The surface that this nanobody covered on a bacterial acylphosphatase consisted of a β-strand with backbone groups free for hydrogen bonding and, beside it, the face of a helix. All structures and outcomes described here were computed, so each verdict reflects a predicted interface score and not a measured affinity.

Target sequence: MAEPISMRVSVSGKVQGVFYRVTVQDWAQELGVKGWVRNEPDGSVTALLQHQHKPVLDEMLRRMWQGPPKAVVLTLHSEQLEAQLQYDEFSVLR

Starting nanobody: DVQLVESGGGSVQAGGSLRLSCAASGKTLSILIMGWFRQAPGKEREGVAAGIWISGRTYYADSVKGRFTVSLDNAENTVYLQMNSLKPEDTALYYCAAGTNITRNALSPSGYDYWGQGTQVTVSS

Structure prediction before any mutation:
């Protein structure tokens, strides 16, 4: 099987304290995306997303750009990562 | 990294049409937005049209709305700009740009990481 695509994603705006991380975890579980999501000290949220198919990662990114109802996403940045540890779940880190 | 190659520029009379293409190659999986900018002599570079890769949402400068259409072909990593009803004031060097960031202003040059060499569009009266 091909190596999964790994992406690091950062979002800024009103993204902490608005159920962002748990909503992202729910979406990842629905779409079969592995990795993690974490609040950062500067108020942003960072995630690592892994999936074998780019269209699934694109849908994940589309949802993260929209955000849950109370979030206000001002920026979204993505970076493709080189080979990473393969994850078997999607975790909320803190 | 990402390389952008524009094509489709040229000369046309007012009222005419042109279609610009921009193909992205290299490390394209992180591209989130592609757009078109233009710069006429003596003017600042300005955003013309942009498309958000992951949603398909498009944005246009007021001066081109209704006349220009941006479209995205994800399978070919290509963005197009269909320019109809061209006016002499559309004369400019047109740049393709790509970004790995989405911001609140899709038509700001500061949101884009990669730039093409530009293709000249000249509209005569």
């Amino acid at each position: 099987m091909a190596e999964p695509i790994s992406m690091r994603v950062s979002v800024s705006g009103k993204v902490q304290g608005v159920f962002y991380r748990v909503t992202v975890q729910d979406w990842a579980q629905e779409l079969g995306v592995k990795g993690w999501v974490r609040n950062e000290p500067d108020g942003s949220v960072t995630a690592l997303l892994q999936h074998q198919h780019k269209p699934v990662l694109d849908e994940m990114l589309r949802r993260m750009w929209q955000g849950p109802p109370k979030a206000v996403v001002l920026t979204l940045h993505s970076e493709q990562l080189e080979a990473q540890l393969q994850y078997d779940e999607f975790s909320v880190l803190r | 990294d990402v390389q952008l190659v524009e094509s489709g520029g040229g000369s046309v009379q007012a009222g005419g049409s042109l279609r610009l293409s921009c193909a992205a190659s290299g490390k394209t999986l992180s591209i989130l937005i592609m757009g078109w900018f233009r710069q006429a002599p003596g003017k600042e570079r300005e955003g013309v049209a942009a498309g958000i890769w992951i949603s398909g949402r498009t944005y246009y400068a007021d001066s081109v709305k209704g006349r220009f259409t941006v479209s995205l072909d994800n399978a070919e990593n290509t963005v197009y700009l269909q320019m109809n009803s061209l006016k002499p004031e559309d004369t400019a060097l047109y740049y393709c740009a790509a970004g790995t960031n989405i911001t609140r202003n899709a038509l700001s040059p500061s949101g884009y990481d990669y730039w093409g060499q530009g293709t000249q569009v000249t509209v005569s009266s």

Numbering is sequential along each chain, not by an antibody scheme. Initially, the binder's CDR1 and CDR3 loops lay along target strand L74–Q80, while I54 in CDR2 rested on target helix residues D58, L61 and R62. Each variant was compared with the parent sequence, the best design at that point.

## Variant 1: K27R/S55T

K27R/S55T was predicted to stabilize the complex and became the parent sequence. In CDR1, arginine preserved lysine's salt bridge to target E82. In CDR2, serine had rested against target R62, whereas threonine only grazed R62 and W65. These contacts did not explain the gain.

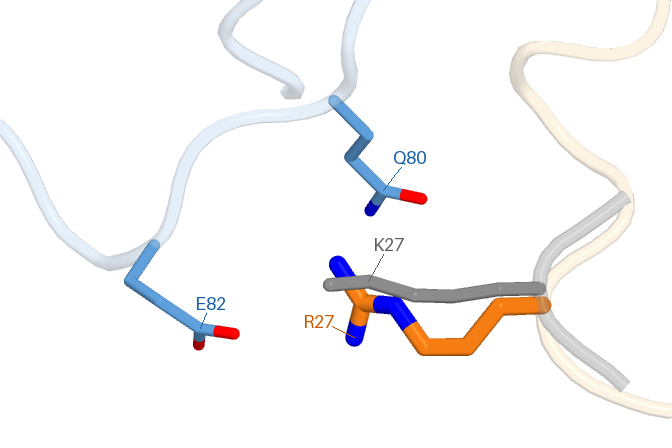
K27R near target Q80 and E82, with the old side chain gray, the new one orange and target residues blue. Dashes in these pictures mark polar contacts in a single prediction; the text counts only contacts that most of the models share.

## Variant 2: L29H/I102V

Predicted binding was reduced by L29H/I102V. Histidine in CDR1 kept leucine's target neighbors I5, K54 and Q80, and valine in CDR3 still met target W65 and paired with the L76 backbone. However, binder S30 lost its hydrogen bond to the target Q80 backbone, a possible cause.

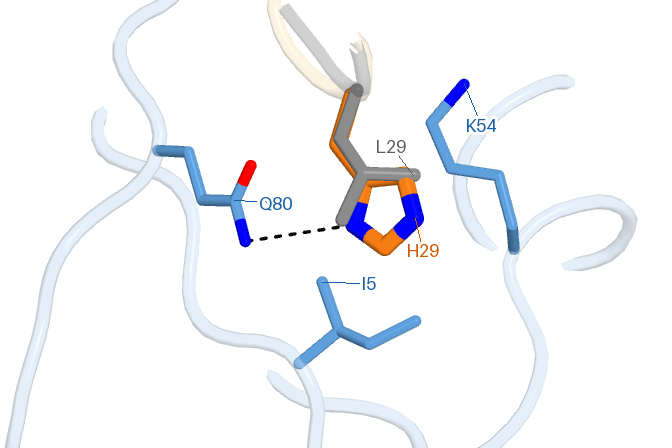
L29H among target I5, K54 and Q80.

## Variant 3: L29N/L32I

L29N/L32I was inferior by the score. N29 gained hydrogen bonds to target K54 and Q80 but left I5. I32 retained target L76 while losing H77 and S78, and binder S30 lost contact with target E79. The new polar bonds apparently could not repay the lost packing.

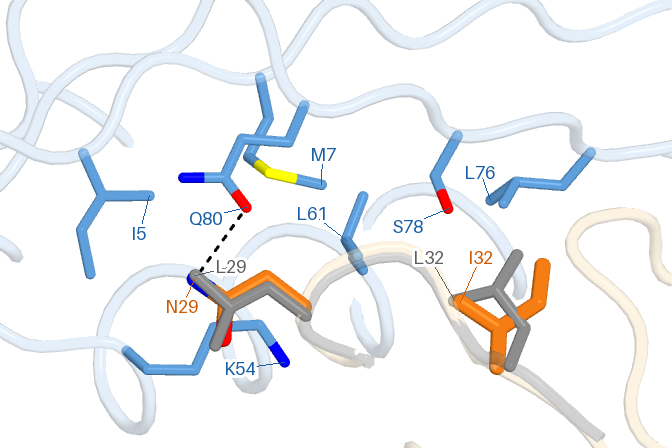
L29N/L32I with target I5, K54, L76, S78 and Q80.

## Variant 4: S30H/I54Y/T100S/T103A

S30H/I54Y/T100S/T103A was predicted to diminish binding greatly, and no reliable complex emerged. Binder S30 and T100 had hydrogen-bonded to the target strand, I54 had covered the helix, and T103 had made only glancing contact. The larger rings may have crowded the interface, but no single edit could be blamed.

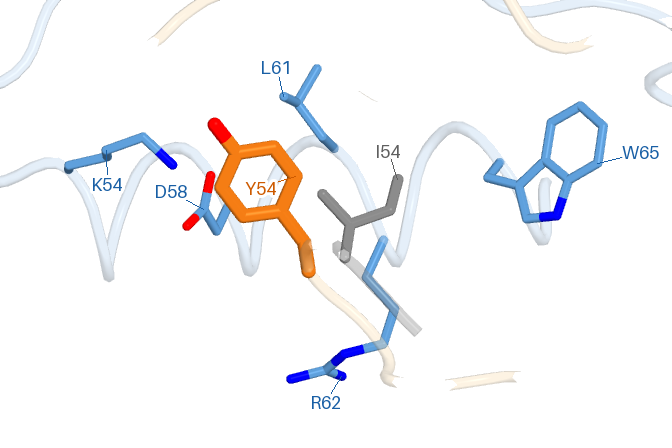
I54Y overlaid on the parent's pose, near target D58, L61 and R62.

## Variant 5: R104L

R104L alone strongly reduced predicted binding and left the nanobody's placement uncertain. This CDR3 arginine had lain against target L74 and hydrogen-bonded to the V73 backbone. A leucine side chain cannot form that bond, which may have mattered in this parent sequence.

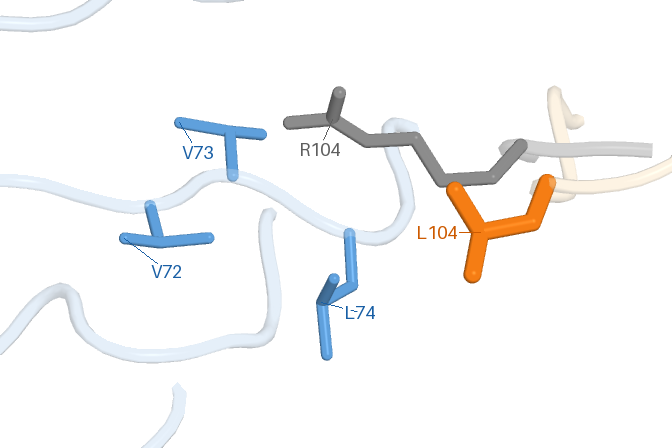
R104L superimposed on the parent's pose, beside target V72, V73 and L74.

## Variant 6: N101T

N101T was predicted to boost binding greatly and was carried forward. In the parent sequence, this CDR3 asparagine had simply leaned on target H77; threonine both touched and hydrogen-bonded to it. Its β-branched shape may also have favored the extended backbone through which binder T100 and I102 paired with the target strand.

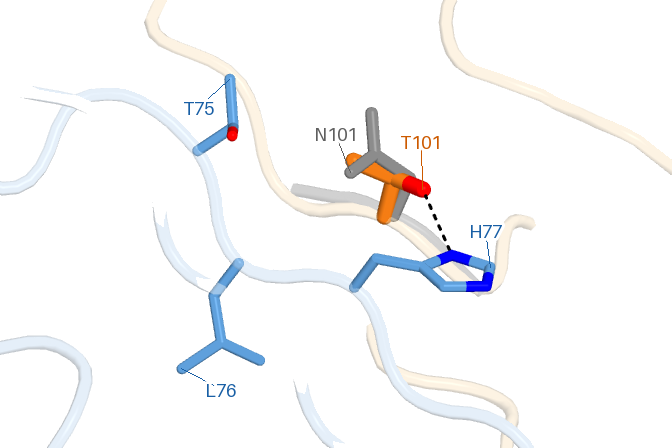
N101T facing target T75, L76 and H77.

## Variant 7: R57K/R104L

With R57K/R104L, predicted binding was essentially unchanged, and neither edit was kept. CDR2 position 57 had no lasting target contact with either side chain. L104 settled against target W65 and L74, while binder L29 lost target I5. In this parent sequence R104 only skimmed target L74 and lacked the V73 bond, perhaps explaining why replacement was now tolerated.

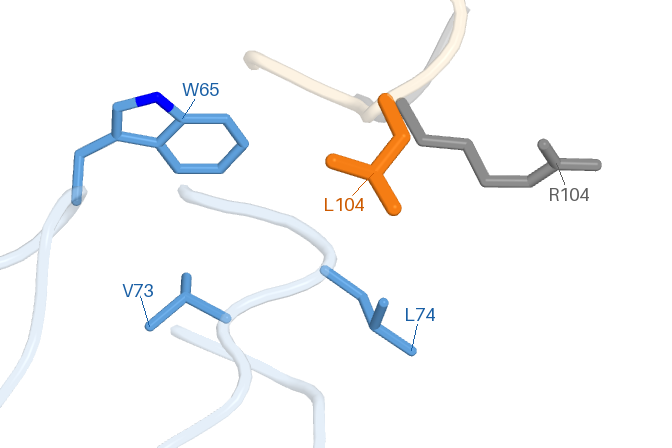
R104L with target W65, V73 and L74.

## Variant 8: T100F/T101I

T100F/T101I was predicted to destabilize the complex. F100 maintained backbone pairing with target S78, and I101 lay against target T75 and H77. Both positions lost their hydrogen bonds to H77, however, suggesting that hydrophobic bulk was a poor substitute.

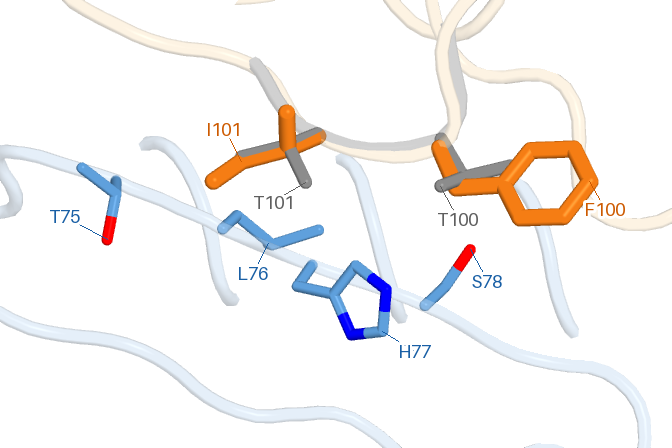
T100F/T101I along target T75 to S78.

## Variant 9: R27H/T101L/T103L/R104I

By the score, R27H/T101L/T103L/R104I was far inferior, and its binding geometry was unresolved. The edits removed the side chains that formed a salt bridge with target E82 and a hydrogen bond with H77. Those losses plausibly mattered more than the faint contacts of binder T103 and R104.

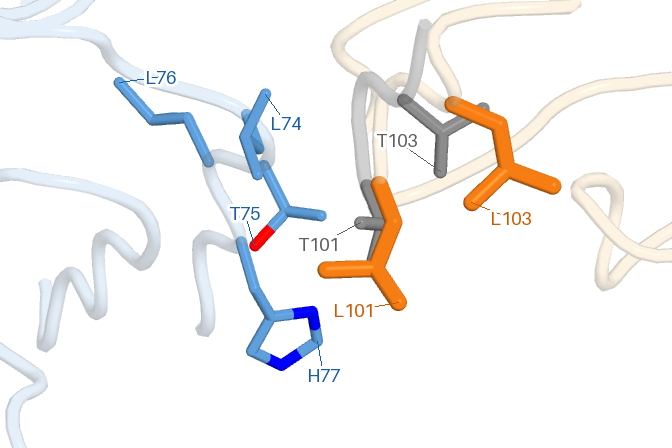
T101L/T103L placed on the parent's pose, along target L74 to H77.

## Variant 10: R27W/L29G/S30T/T101A

Predicted binding fell sharply with R27W/L29G/S30T/T101A. W27 lost the salt bridge to target E82, and G29 gave up most of leucine's packing. T30 and A101 still touched the strand but lacked the former hydrogen bonds to target S78, Q80 and H77. New contacts from binder T100 and T103 apparently could not offset such widespread losses.

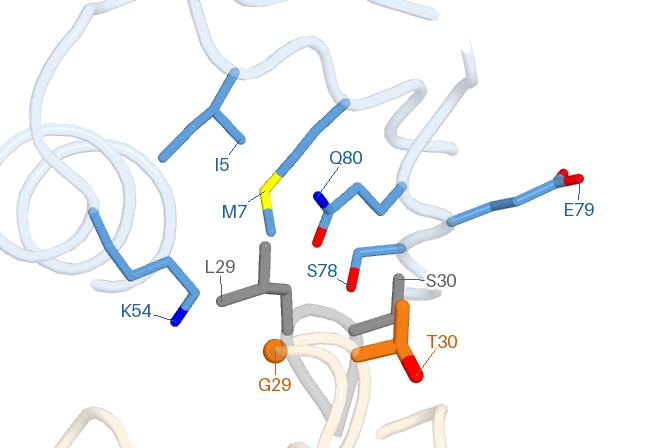
L29G/S30T near target I5, K54, S78, E79 and Q80.

## Variant 11: I54Y/T101H/I102S/R104I

I54Y/T101H/I102S/R104I was predicted to destabilize the complex severely, leaving no trustworthy arrangement to inspect. The edits replaced the threonine bonded to target H77 and the isoleucines covering the helix, including W65. Tyrosine at binder position 54 again accompanied a large loss, although it was never tested alone.

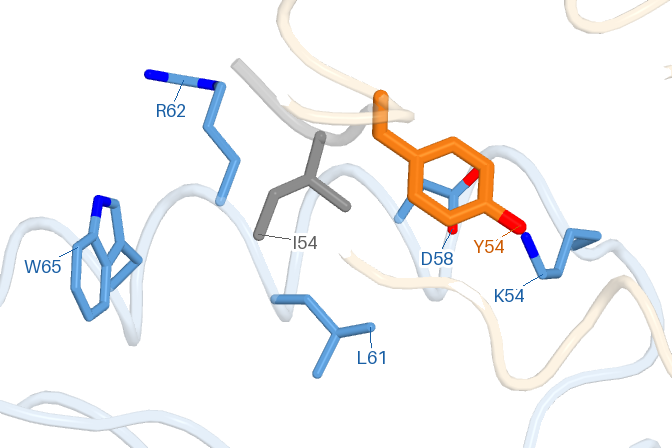
I54Y mapped onto the parent's pose, beside target D58, L61, R62 and W65.

## Variant 12: R104L/S110E

R104L/S110E left predicted binding about level, so the parent sequence was retained. Leucine met target L74 more fully than arginine had, while CDR3 position 110 stayed outside the interface. The extra contact brought no evident benefit.

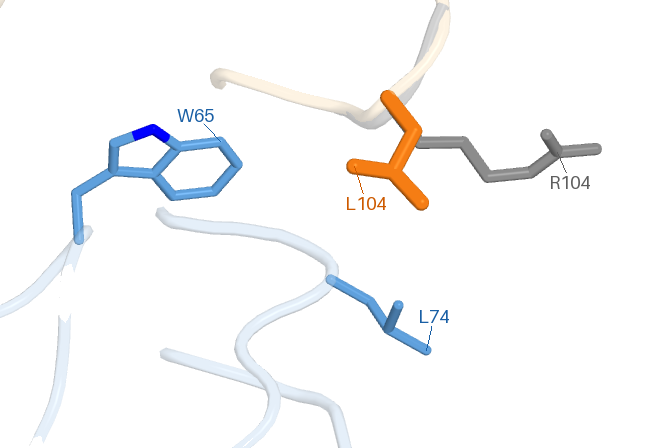
R104L next to target W65 and L74.

## Variant 13: W53T/R104L/A106P/G111T

W53T/R104L/A106P/G111T was superior by the score, and all four edits entered the parent sequence. L104 nestled against target W65 and L74, and binder R27 gained a hydrogen bond to the target Q80 backbone. The other edited positions made no persistent target contact. Because similar leucine packing had brought no gain in variant 7, they may have helped indirectly, perhaps through proline stiffening CDR3.

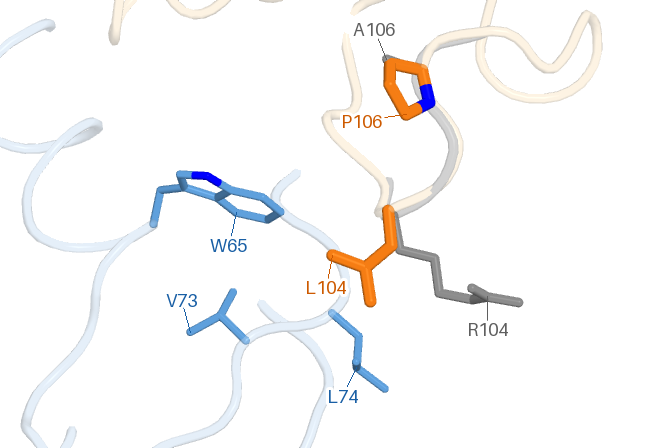
R104L/A106P with target W65, V73 and L74.

## Variant 14: S30V/T101V

S30V/T101V was predicted to diminish binding steeply. Both valines touched the strand, but the hydrogen bonds from these positions to target S78, Q80 and H77 disappeared, as did binder T100's backbone bond to H77. Valine resembles threonine in shape but has no hydroxyl, so lost polar bonding was a likely cause, though the two edits were not separated.

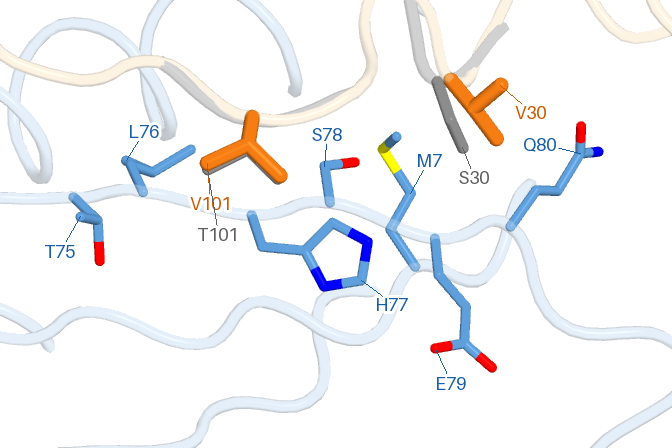
S30V/T101V along target T75 to Q80.

## Variant 15: T100G/T101Q

T100G/T101Q reduced predicted binding. Backbone pairing with target S78 survived, but neither position still hydrogen-bonded to target H77. Binder S30, L32 and L104 also lost contacts, suggesting that flexible glycine and longer glutamine together disturbed the seating of both loops.

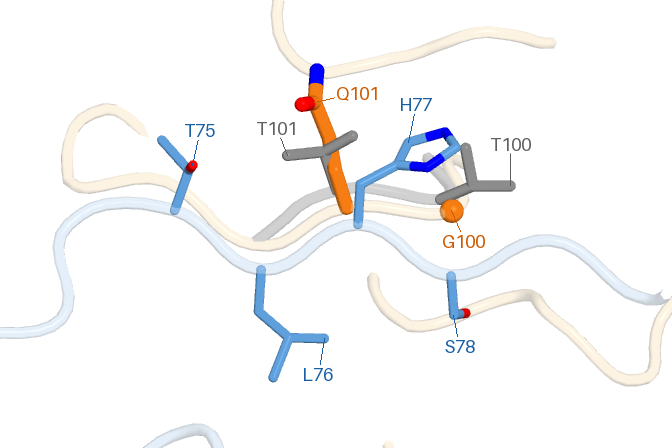
T100G/T101Q opposite target T75 to S78.

## Variant 16: L29N/S30N/L32F/T100W

L29N/S30N/L32F/T100W scored as inferior to the parent sequence. N29 added hydrogen bonds to target K54 and Q80, F32 traded target L76 for M7, L61 and S78, and W100 lay against target H77 and E79. Meanwhile, binder positions 27, 30 and 100 each lost a hydrogen bond to the strand, which seemingly outweighed the additions.

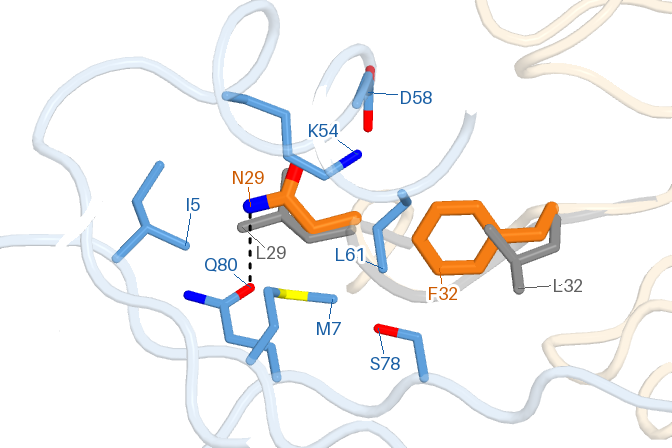
L29N/L32F among target M7, K54, L61, S78 and Q80.

## The resulting design

Variant 13 was the best overall, with predicted binding greatly improved over the start. It carried K27R/W53T/S55T/N101T/R104L/A106P/G111T.

Final sequence: DVQLVESGGGSVQAGGSLRLSCAASGRTLSILIMGWFRQAPGKEREGVAAGITITGRTYYADSVKGRFTVSLDNAENTVYLQMNSLKPEDTALYYCAAGTTITLNPLSPSTYDYWGQGTQVTVSS

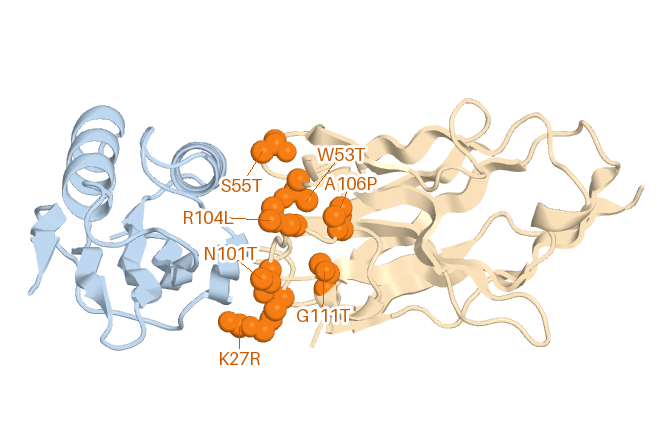
The final complex, with the target pale blue, the binder pale orange and side chains that differ from the start as orange spheres.

The predictions favored a binder that hydrogen-bonded along the target strand. Binder T100 and I102 paired backbone to backbone with target S78 and L76, while small hydroxyl-bearing residues secured the strand: S30 at target S78 and Q80, and T101 at target H77. N101T was the only edit to improve predicted binding in isolation.

Around these bonds, the favored design placed aliphatic side chains: L29 on target K54 and Q80, L32 on L76, I54 on the helix, and I102 on W65. Arginine suited binder position 27, while leucine at 104 was accommodated only in designs carrying T101. The predictions argued against combinations that introduced rings at binder positions 54 or 100, replaced L29 with a polar or tiny residue, or traded the strand's hydrogen bonds for hydrophobic contact.